The target is ubiquitin-conjugating enzyme E2 S.

Target sequence: MASAGTMSNNVENLSPQIIRGVVKEMQDLVNNPPEGIKVQINEEDVTDIQAFIDGPAGTPYVGGLFKVKLTLGKGFPTEPPKAYFLTKIFHPNVAANGEICVNTLKKDWKSDLGIKHILLTIKCLLIVPNAESALNEEAGKLLLEHYDDYSQRAKMMTEIHAQVRKLYFKYTVIQ

Starting nanobody, numbered sequentially along the chain: DVQLQASGGGSVQAGGSLRLSCVASQNNFTIFMAGWYRQVPGSQRERVALIFGDIPKYAGSVEGRFTISRDNAKNSIYLQMNNLKPEDSAVYYCRALFDGYYWGQGTQVTVSS

All structures and binding effects described here are predictions from computer-built interfaces, not measurements.

## Step 1: Y101F

Y101F, in the binder's CDR3, made binding less likely by the model. The mutation removed the tyrosine's hydroxyl and kept its ring. Neither the starting design nor the variant settled into a reliable pose, so contacts could not explain the result. The starting design remained the current lead.

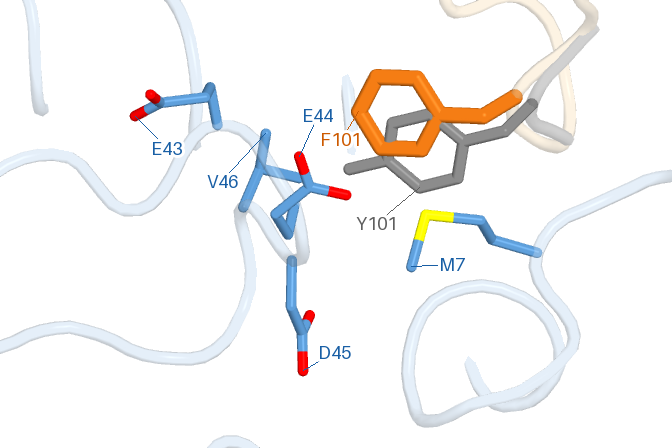
Y101F beside target Met7 and Glu43 to Val46, with the old binder laid onto the new pose, the old side chain in gray, the new one in orange and target residues in blue. The close-ups each come from a single predicted structure, whose polar contacts are dashed; only those that persist from model to model count as bonds in the text.

## Step 2: L97V

With L97V, also in CDR3, the model judged the nanobody less likely to bind. Valine is shorter than leucine and branches closer to the backbone, so it offers less hydrophobic reach. That may have mattered, but the pose was again too uncertain to tell. Leu97 stayed.

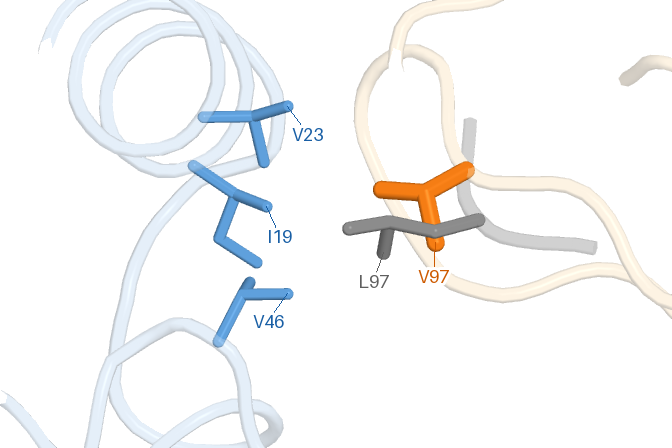
L97V with target Ile19, Val23 and Val46.

## Step 3: F29L

F29L in CDR1 raised the predicted likelihood of binding and became the current lead. The model could now place the binder on the target, although Leu29 itself made no consistent contact. Any benefit was probably indirect, perhaps through the way a smaller hydrophobic side chain let the loop sit.

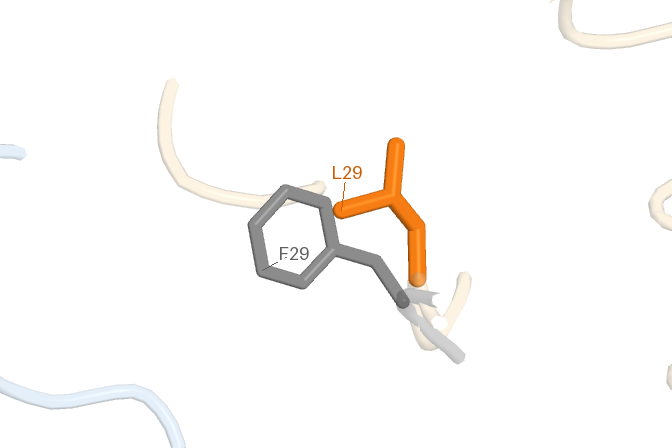
F29L, with the old binder laid onto the new pose and no target residue near enough to draw.

## Step 4: D54Y

The CDR2 mutation D54Y left the binder less likely to bind, by the model, and was dropped. Its Asp54 had formed a hydrogen bond through the backbone to target Gln27, whereas the variant had no dependable pose. A backbone bond does not require a particular side chain, so the bulky ring may instead have disturbed the loop's shape or fit.

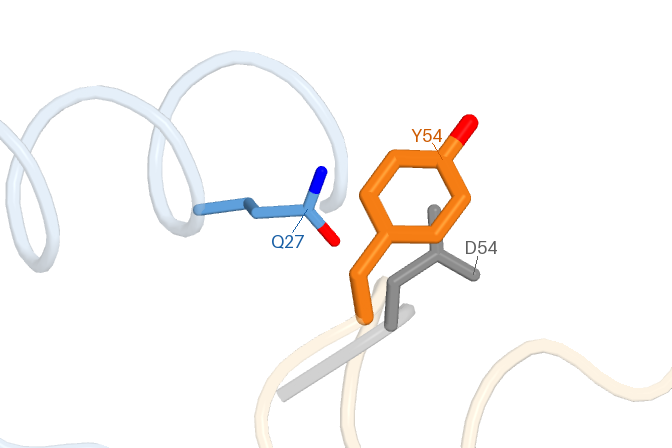
D54Y near target Gln27, with the variant laid onto the earlier design's pose.

## Step 5: Y101H

Binding became far less likely in the model with Y101H. In the current lead, Tyr101 lay against target Val11, Glu43, Glu44 and Asp45, and hydrogen-bonded to the backbone of Glu43, Asp45 and Val46. With histidine, no reliable pose remained. The smaller ring presumably could not both fill this site and reach the loop's backbone, and tyrosine was retained.

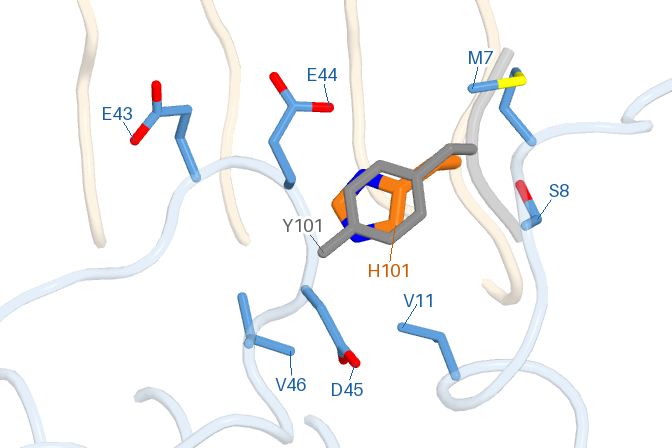
Y101H with target Val11 and the stretch from Glu43 to Val46.

## Step 6: F32Y

F32Y in CDR1 lowered the modelled chance of binding and was not kept. The binder's Phe32 had rested on Pro16, Ile19 and Arg20 in a target helix. In a shifted pose, Tyr32 lay farther along it, on Arg20, Val23 and Lys24. The added hydroxyl may have suited the greasy Pro16 and Ile19 patch poorly. New contacts from binder Asp99 to target Pro16 and binder Trp103 to target Ser3 did not compensate.

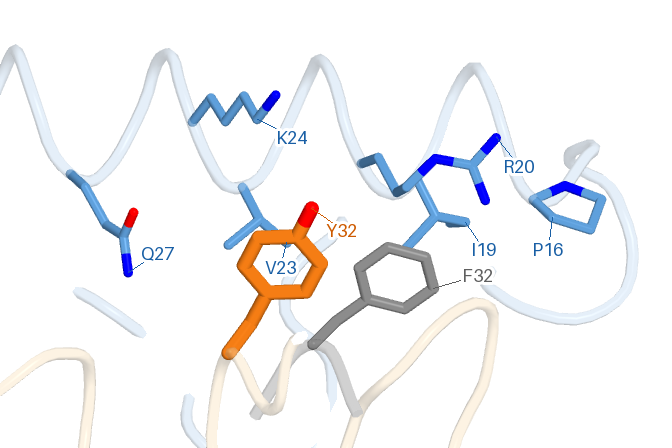
F32Y along the target stretch bearing Pro16, Ile19, Arg20, Val23 and Lys24.

## Step 7: Y102Q

The model rated Y102Q, in CDR3, much less likely to bind. The binder's Tyr102 had no persistent contact with the target, yet glutamine there left the pose unresolved. Direct contacts did not account for this, though the ring may have supported the loop carrying its neighbor Tyr101. The current lead was unchanged.

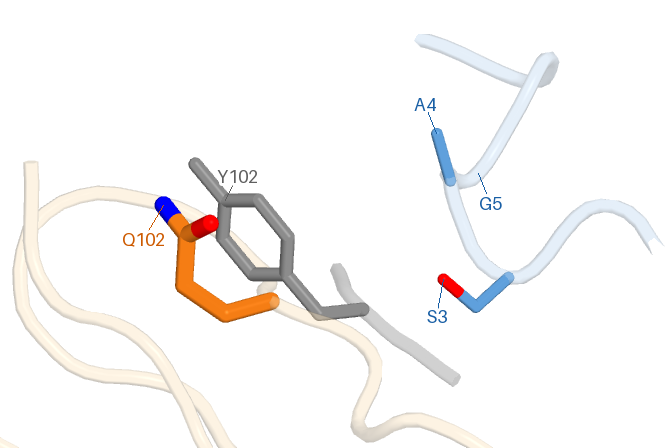
Y102Q near target Ser3, Ala4 and Gly5.

## Step 8: T30E

T30E made the nanobody more likely to bind, by the model. In CDR1, Thr30 had hydrogen-bonded to target Arg20, while Glu30 packed against that arginine and formed a salt bridge with it. A longer, negatively charged side chain was a plausible match for the positive guanidinium group. The current lead now carried F29L+T30E.

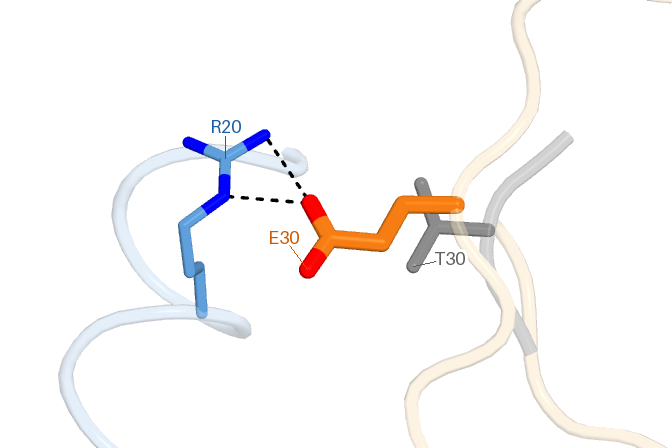
T30E with target Arg20.

## Step 9: E30Q

Predicted binding became far less likely with E30Q. Glutamine has nearly the shape of glutamate but no charge, and it held no lasting contact with target Arg20 or any other target residue. Binder Phe32 also lost target Pro16, while binder Phe52 gained target Gln27. The comparison suggested that charge, more than length, had made Glu30 useful in this pose, and Glu30 was kept.

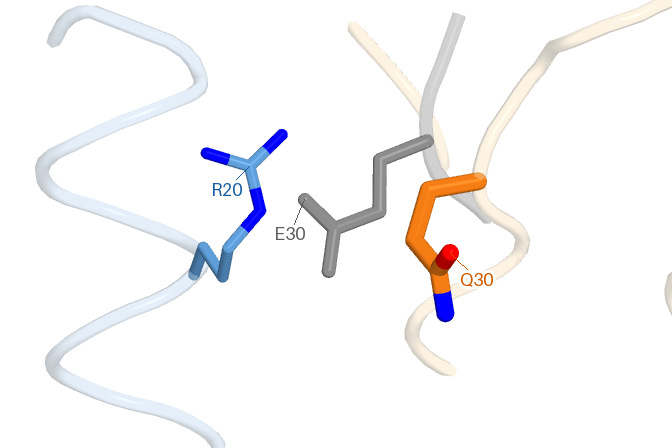
E30Q with target Arg20.

## Step 10: L50F

L50F, in CDR2, was less likely to bind according to the model. Both leucine and phenylalanine packed against target Glu43, and the variant even gained a hydrogen bond from the binder's framework Tyr37 to target Glu44. The contacts did not explain the decline, although the larger ring found no additional partner. Leu50 remained.

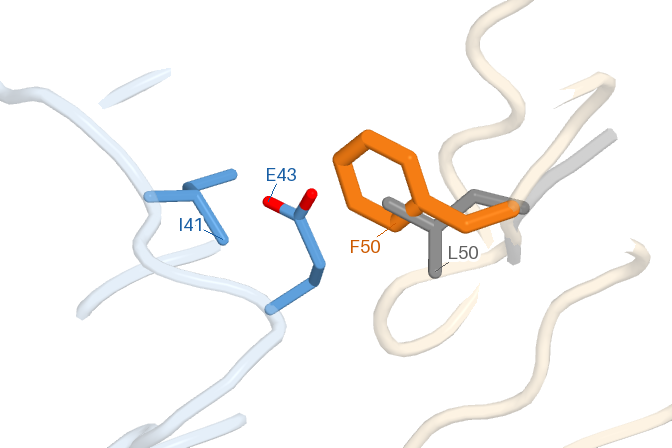
L50F with target Ile41 and Glu43.

## Step 11: F32Y

Tried again with Glu30 present, F32Y sharply reduced the modelled likelihood of binding and was rejected. As before, binder residue 32 gave up target Pro16 and Ile19, this time touching only Arg20 and Val23. Binder Glu30 also stopped packing against target Arg20. The heavier penalty may have arisen because the hydroxyl now unsettled a useful neighboring contact as well.

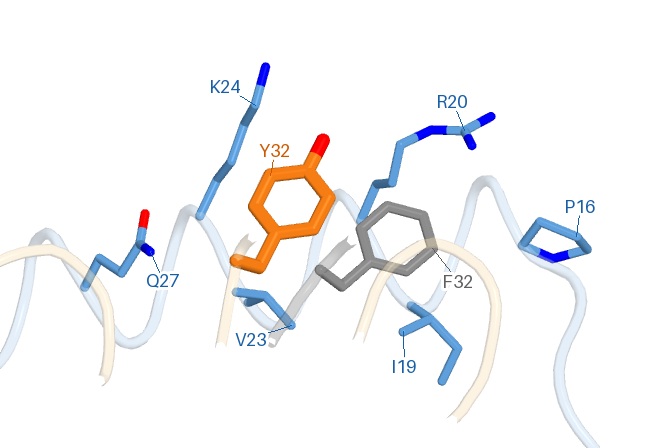
F32Y with target Pro16, Ile19, Arg20 and Val23.

## Step 12: F52L

By the model, F52L in CDR2 made binding more likely. The binder's Phe52 had touched target Val23, Met26, Ile41 and Val46, whereas Leu52 touched only Ile41, and the pose shifted. Binder Phe32 left target Pro16 and settled on Val23 and Gln27, and binder Tyr37 gained a hydrogen bond to target Glu44. Binder Glu30 lost both its packing and its salt bridge with target Arg20.

The smaller side chain may have allowed a better overall seating, worth more than the contacts surrendered. F29L+T30E+F52L became the current lead.

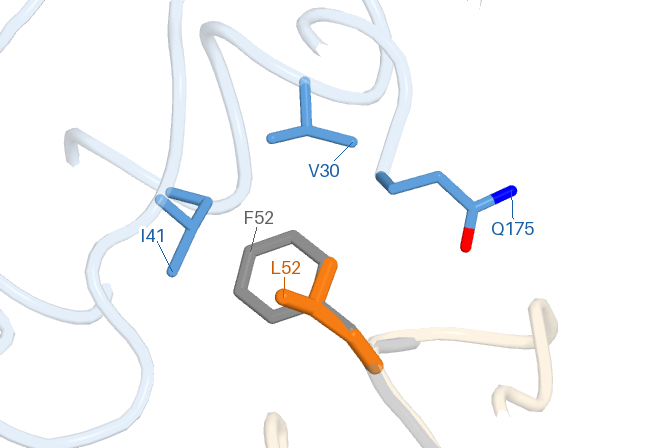
F52L with target Val30, Ile41 and Gln175, the old binder laid onto the new pose.

## Step 13: G100R

G100R in CDR3 gave a design that the model found less likely to bind. The binder's Gly100 had only grazed target Ile19, while Arg100 packed against target Glu12 without forming a salt bridge. The pose moved, breaking the links from binder Tyr37 and Arg47 to target Glu44 and from binder Lys57 to target Glu43. Accommodating the long side chain apparently cost more than it offered, so glycine stayed.

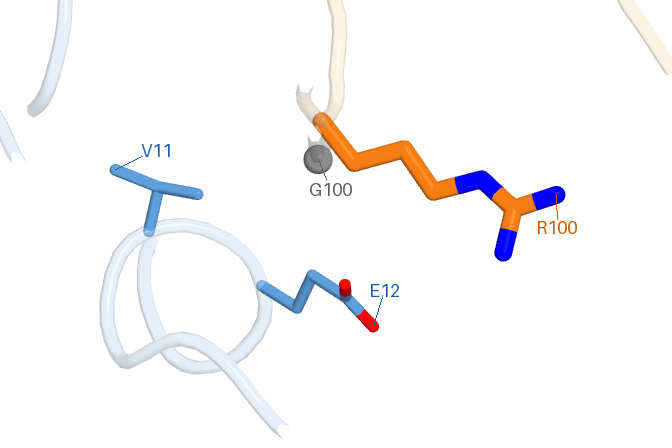
G100R with target Val11 and Glu12, the old binder laid onto the new pose.

## Step 14: F32L

The predicted chance of binding fell with F32L, which was discarded. The binder's Phe32 had covered target Val23 and Gln27, and Leu32 met Ile19, Arg20 and Val23 in an altered pose. Binder Glu30 regained its salt bridge to target Arg20, while binder Arg47 and Ile55 packed against target Glu43 and Val30, respectively.

However, the same three polar links to target Glu43 and Glu44 were lost as in the previous step. Together with the tyrosine results, this suggested that position 32 suited an aromatic ring without a hydroxyl.

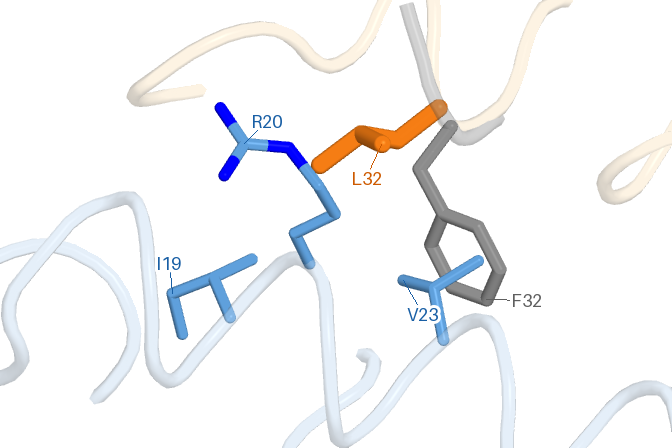
F32L with target Ile19, Arg20 and Val23, the old binder laid onto the new pose.

## Step 15: M33Q

M33Q in CDR1 was predicted to make binding less likely. The binder's Met33 had packed against target Glu43, and Gln33 instead hydrogen-bonded to that residue's backbone. As the pose shifted, binder Tyr101 lost its packing and backbone bond to target Glu43, and binder Asp99 lost its salt bridge to target Arg20. The new amide may have competed with Tyr101 for the same backbone. Methionine was retained.

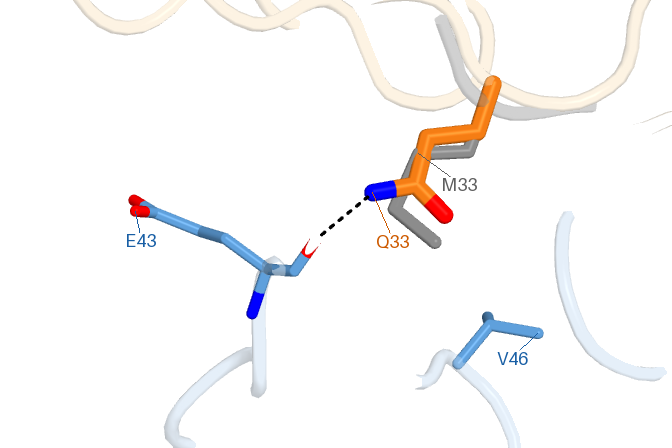
M33Q with target Glu43 and Val46, the old binder laid onto the new pose.

## Step 16: Y101K

With Y101K, the model considered binding far less likely. Lysine might seem a natural partner for target Glu43, Glu44 and Asp45, but the variant had no reliable pose. The binder's Tyr101 had been packing against these residues and bonding to the loop's backbone, which a flexible charged chain probably could not reproduce. Tyrosine stayed, having outperformed phenylalanine, histidine and lysine.

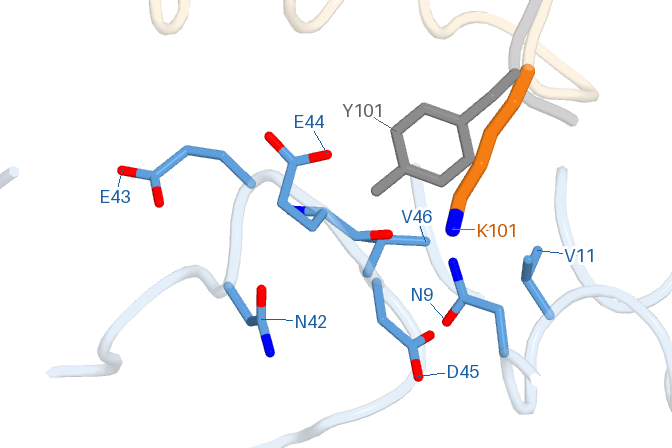
Y101K with target Val11 and Glu43 to Val46, the variant laid onto the earlier design's pose.

## Step 17: K57Y

K57Y in CDR2 caused a large drop in the modelled likelihood of binding and was set aside. The binder's Lys57 had formed a salt bridge with target Glu43, whereas Tyr57 lay against target Val30 and Ile174 in a changed pose. Binder Phe32 left target Gln27 and gained Ile19 and Arg20, and binder Glu30 paired with that arginine again. Binder Tyr37 and Arg47 both lost their bonds to target Glu44. Once more, recovering the Glu30 salt bridge did not appear to offset a loosened hold on the acidic loop.

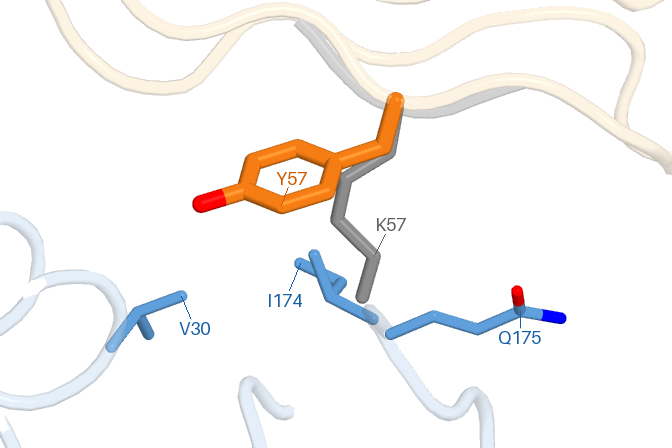
K57Y with target Val30, Ile174 and Gln175, the old binder laid onto the new pose.

## Step 18: I55V

I55V in CDR2 left the nanobody about as likely to bind, by the model. The binder's Ile55 had only brushed target Ile174 and Gln175, and Val55 brushed Gln175 alone. Removing one carbon at the edge of the interface seemed to matter little, and the current lead was kept.

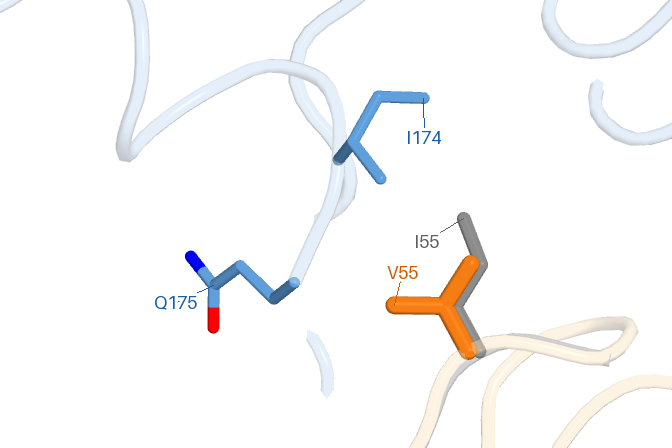
I55V with target Ile174 and Gln175.

## The resulting design

The best design carried F29L+T30E+F52L. By the model, it was far more likely to bind than the starting nanobody, although confidence in its interface was only moderate.

Final sequence: DVQLQASGGGSVQAGGSLRLSCVASQNNLEIFMAGWYRQVPGSQRERVALILGDIPKYAGSVEGRFTISRDNAKNSIYLQMNNLKPEDSAVYYCRALFDGYYWGQGTQVTVSS

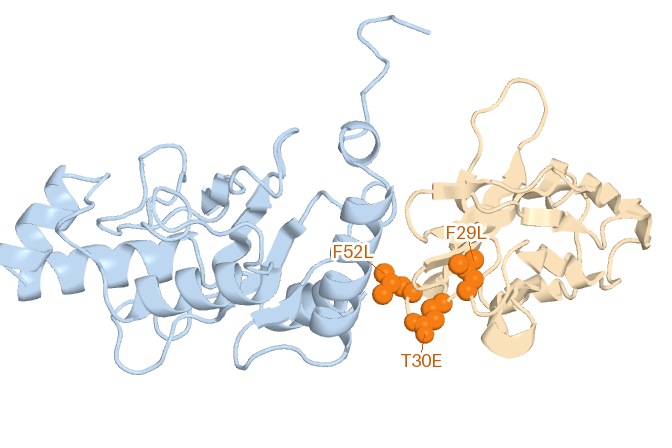
The final complex, with the target in pale blue, the binder in pale orange and the side chains that differ from the start as orange spheres.

## What this target wants from a binder

The predictions favored a firm hold on the target's acidic loop around Glu43 and Glu44. Binder Tyr101 supplied a ring for packing along with hydrogen bonds to the loop's backbone, and no tested replacement matched it. Positive side chains supplied salt bridges, from binder Lys57 to target Glu43 and from binder Arg47 and Arg95 to target Glu44, which also bonded to binder Tyr37. Binder Met33 and Leu50 provided nonpolar packing against target Glu43.

On the neighboring helix and the loop's hydrophobic residues, the model favored nonpolar side chains of the appropriate size. Binder Phe32 covered target Val23 and Gln27, binder Leu97 bridged target Val23 and Val46, and binder Leu52 met target Ile41. Target Arg20 suited an acidic partner. Binder Glu30 played that part earlier, but in the final pose the salt bridge came from binder Asp99, which also packed against target Pro16.

The predictions argued against added bulk at binder positions 50, 54 and 100, a hydroxyl at 32, an amide at 33, and removing the charge at 57. They preferred Leu29 and Tyr102 even without consistent direct contacts, while position 55 tolerated a small trim. Above all, they disfavored mutations that gained a local contact while pulling the binder's existing bonds away from the acidic loop.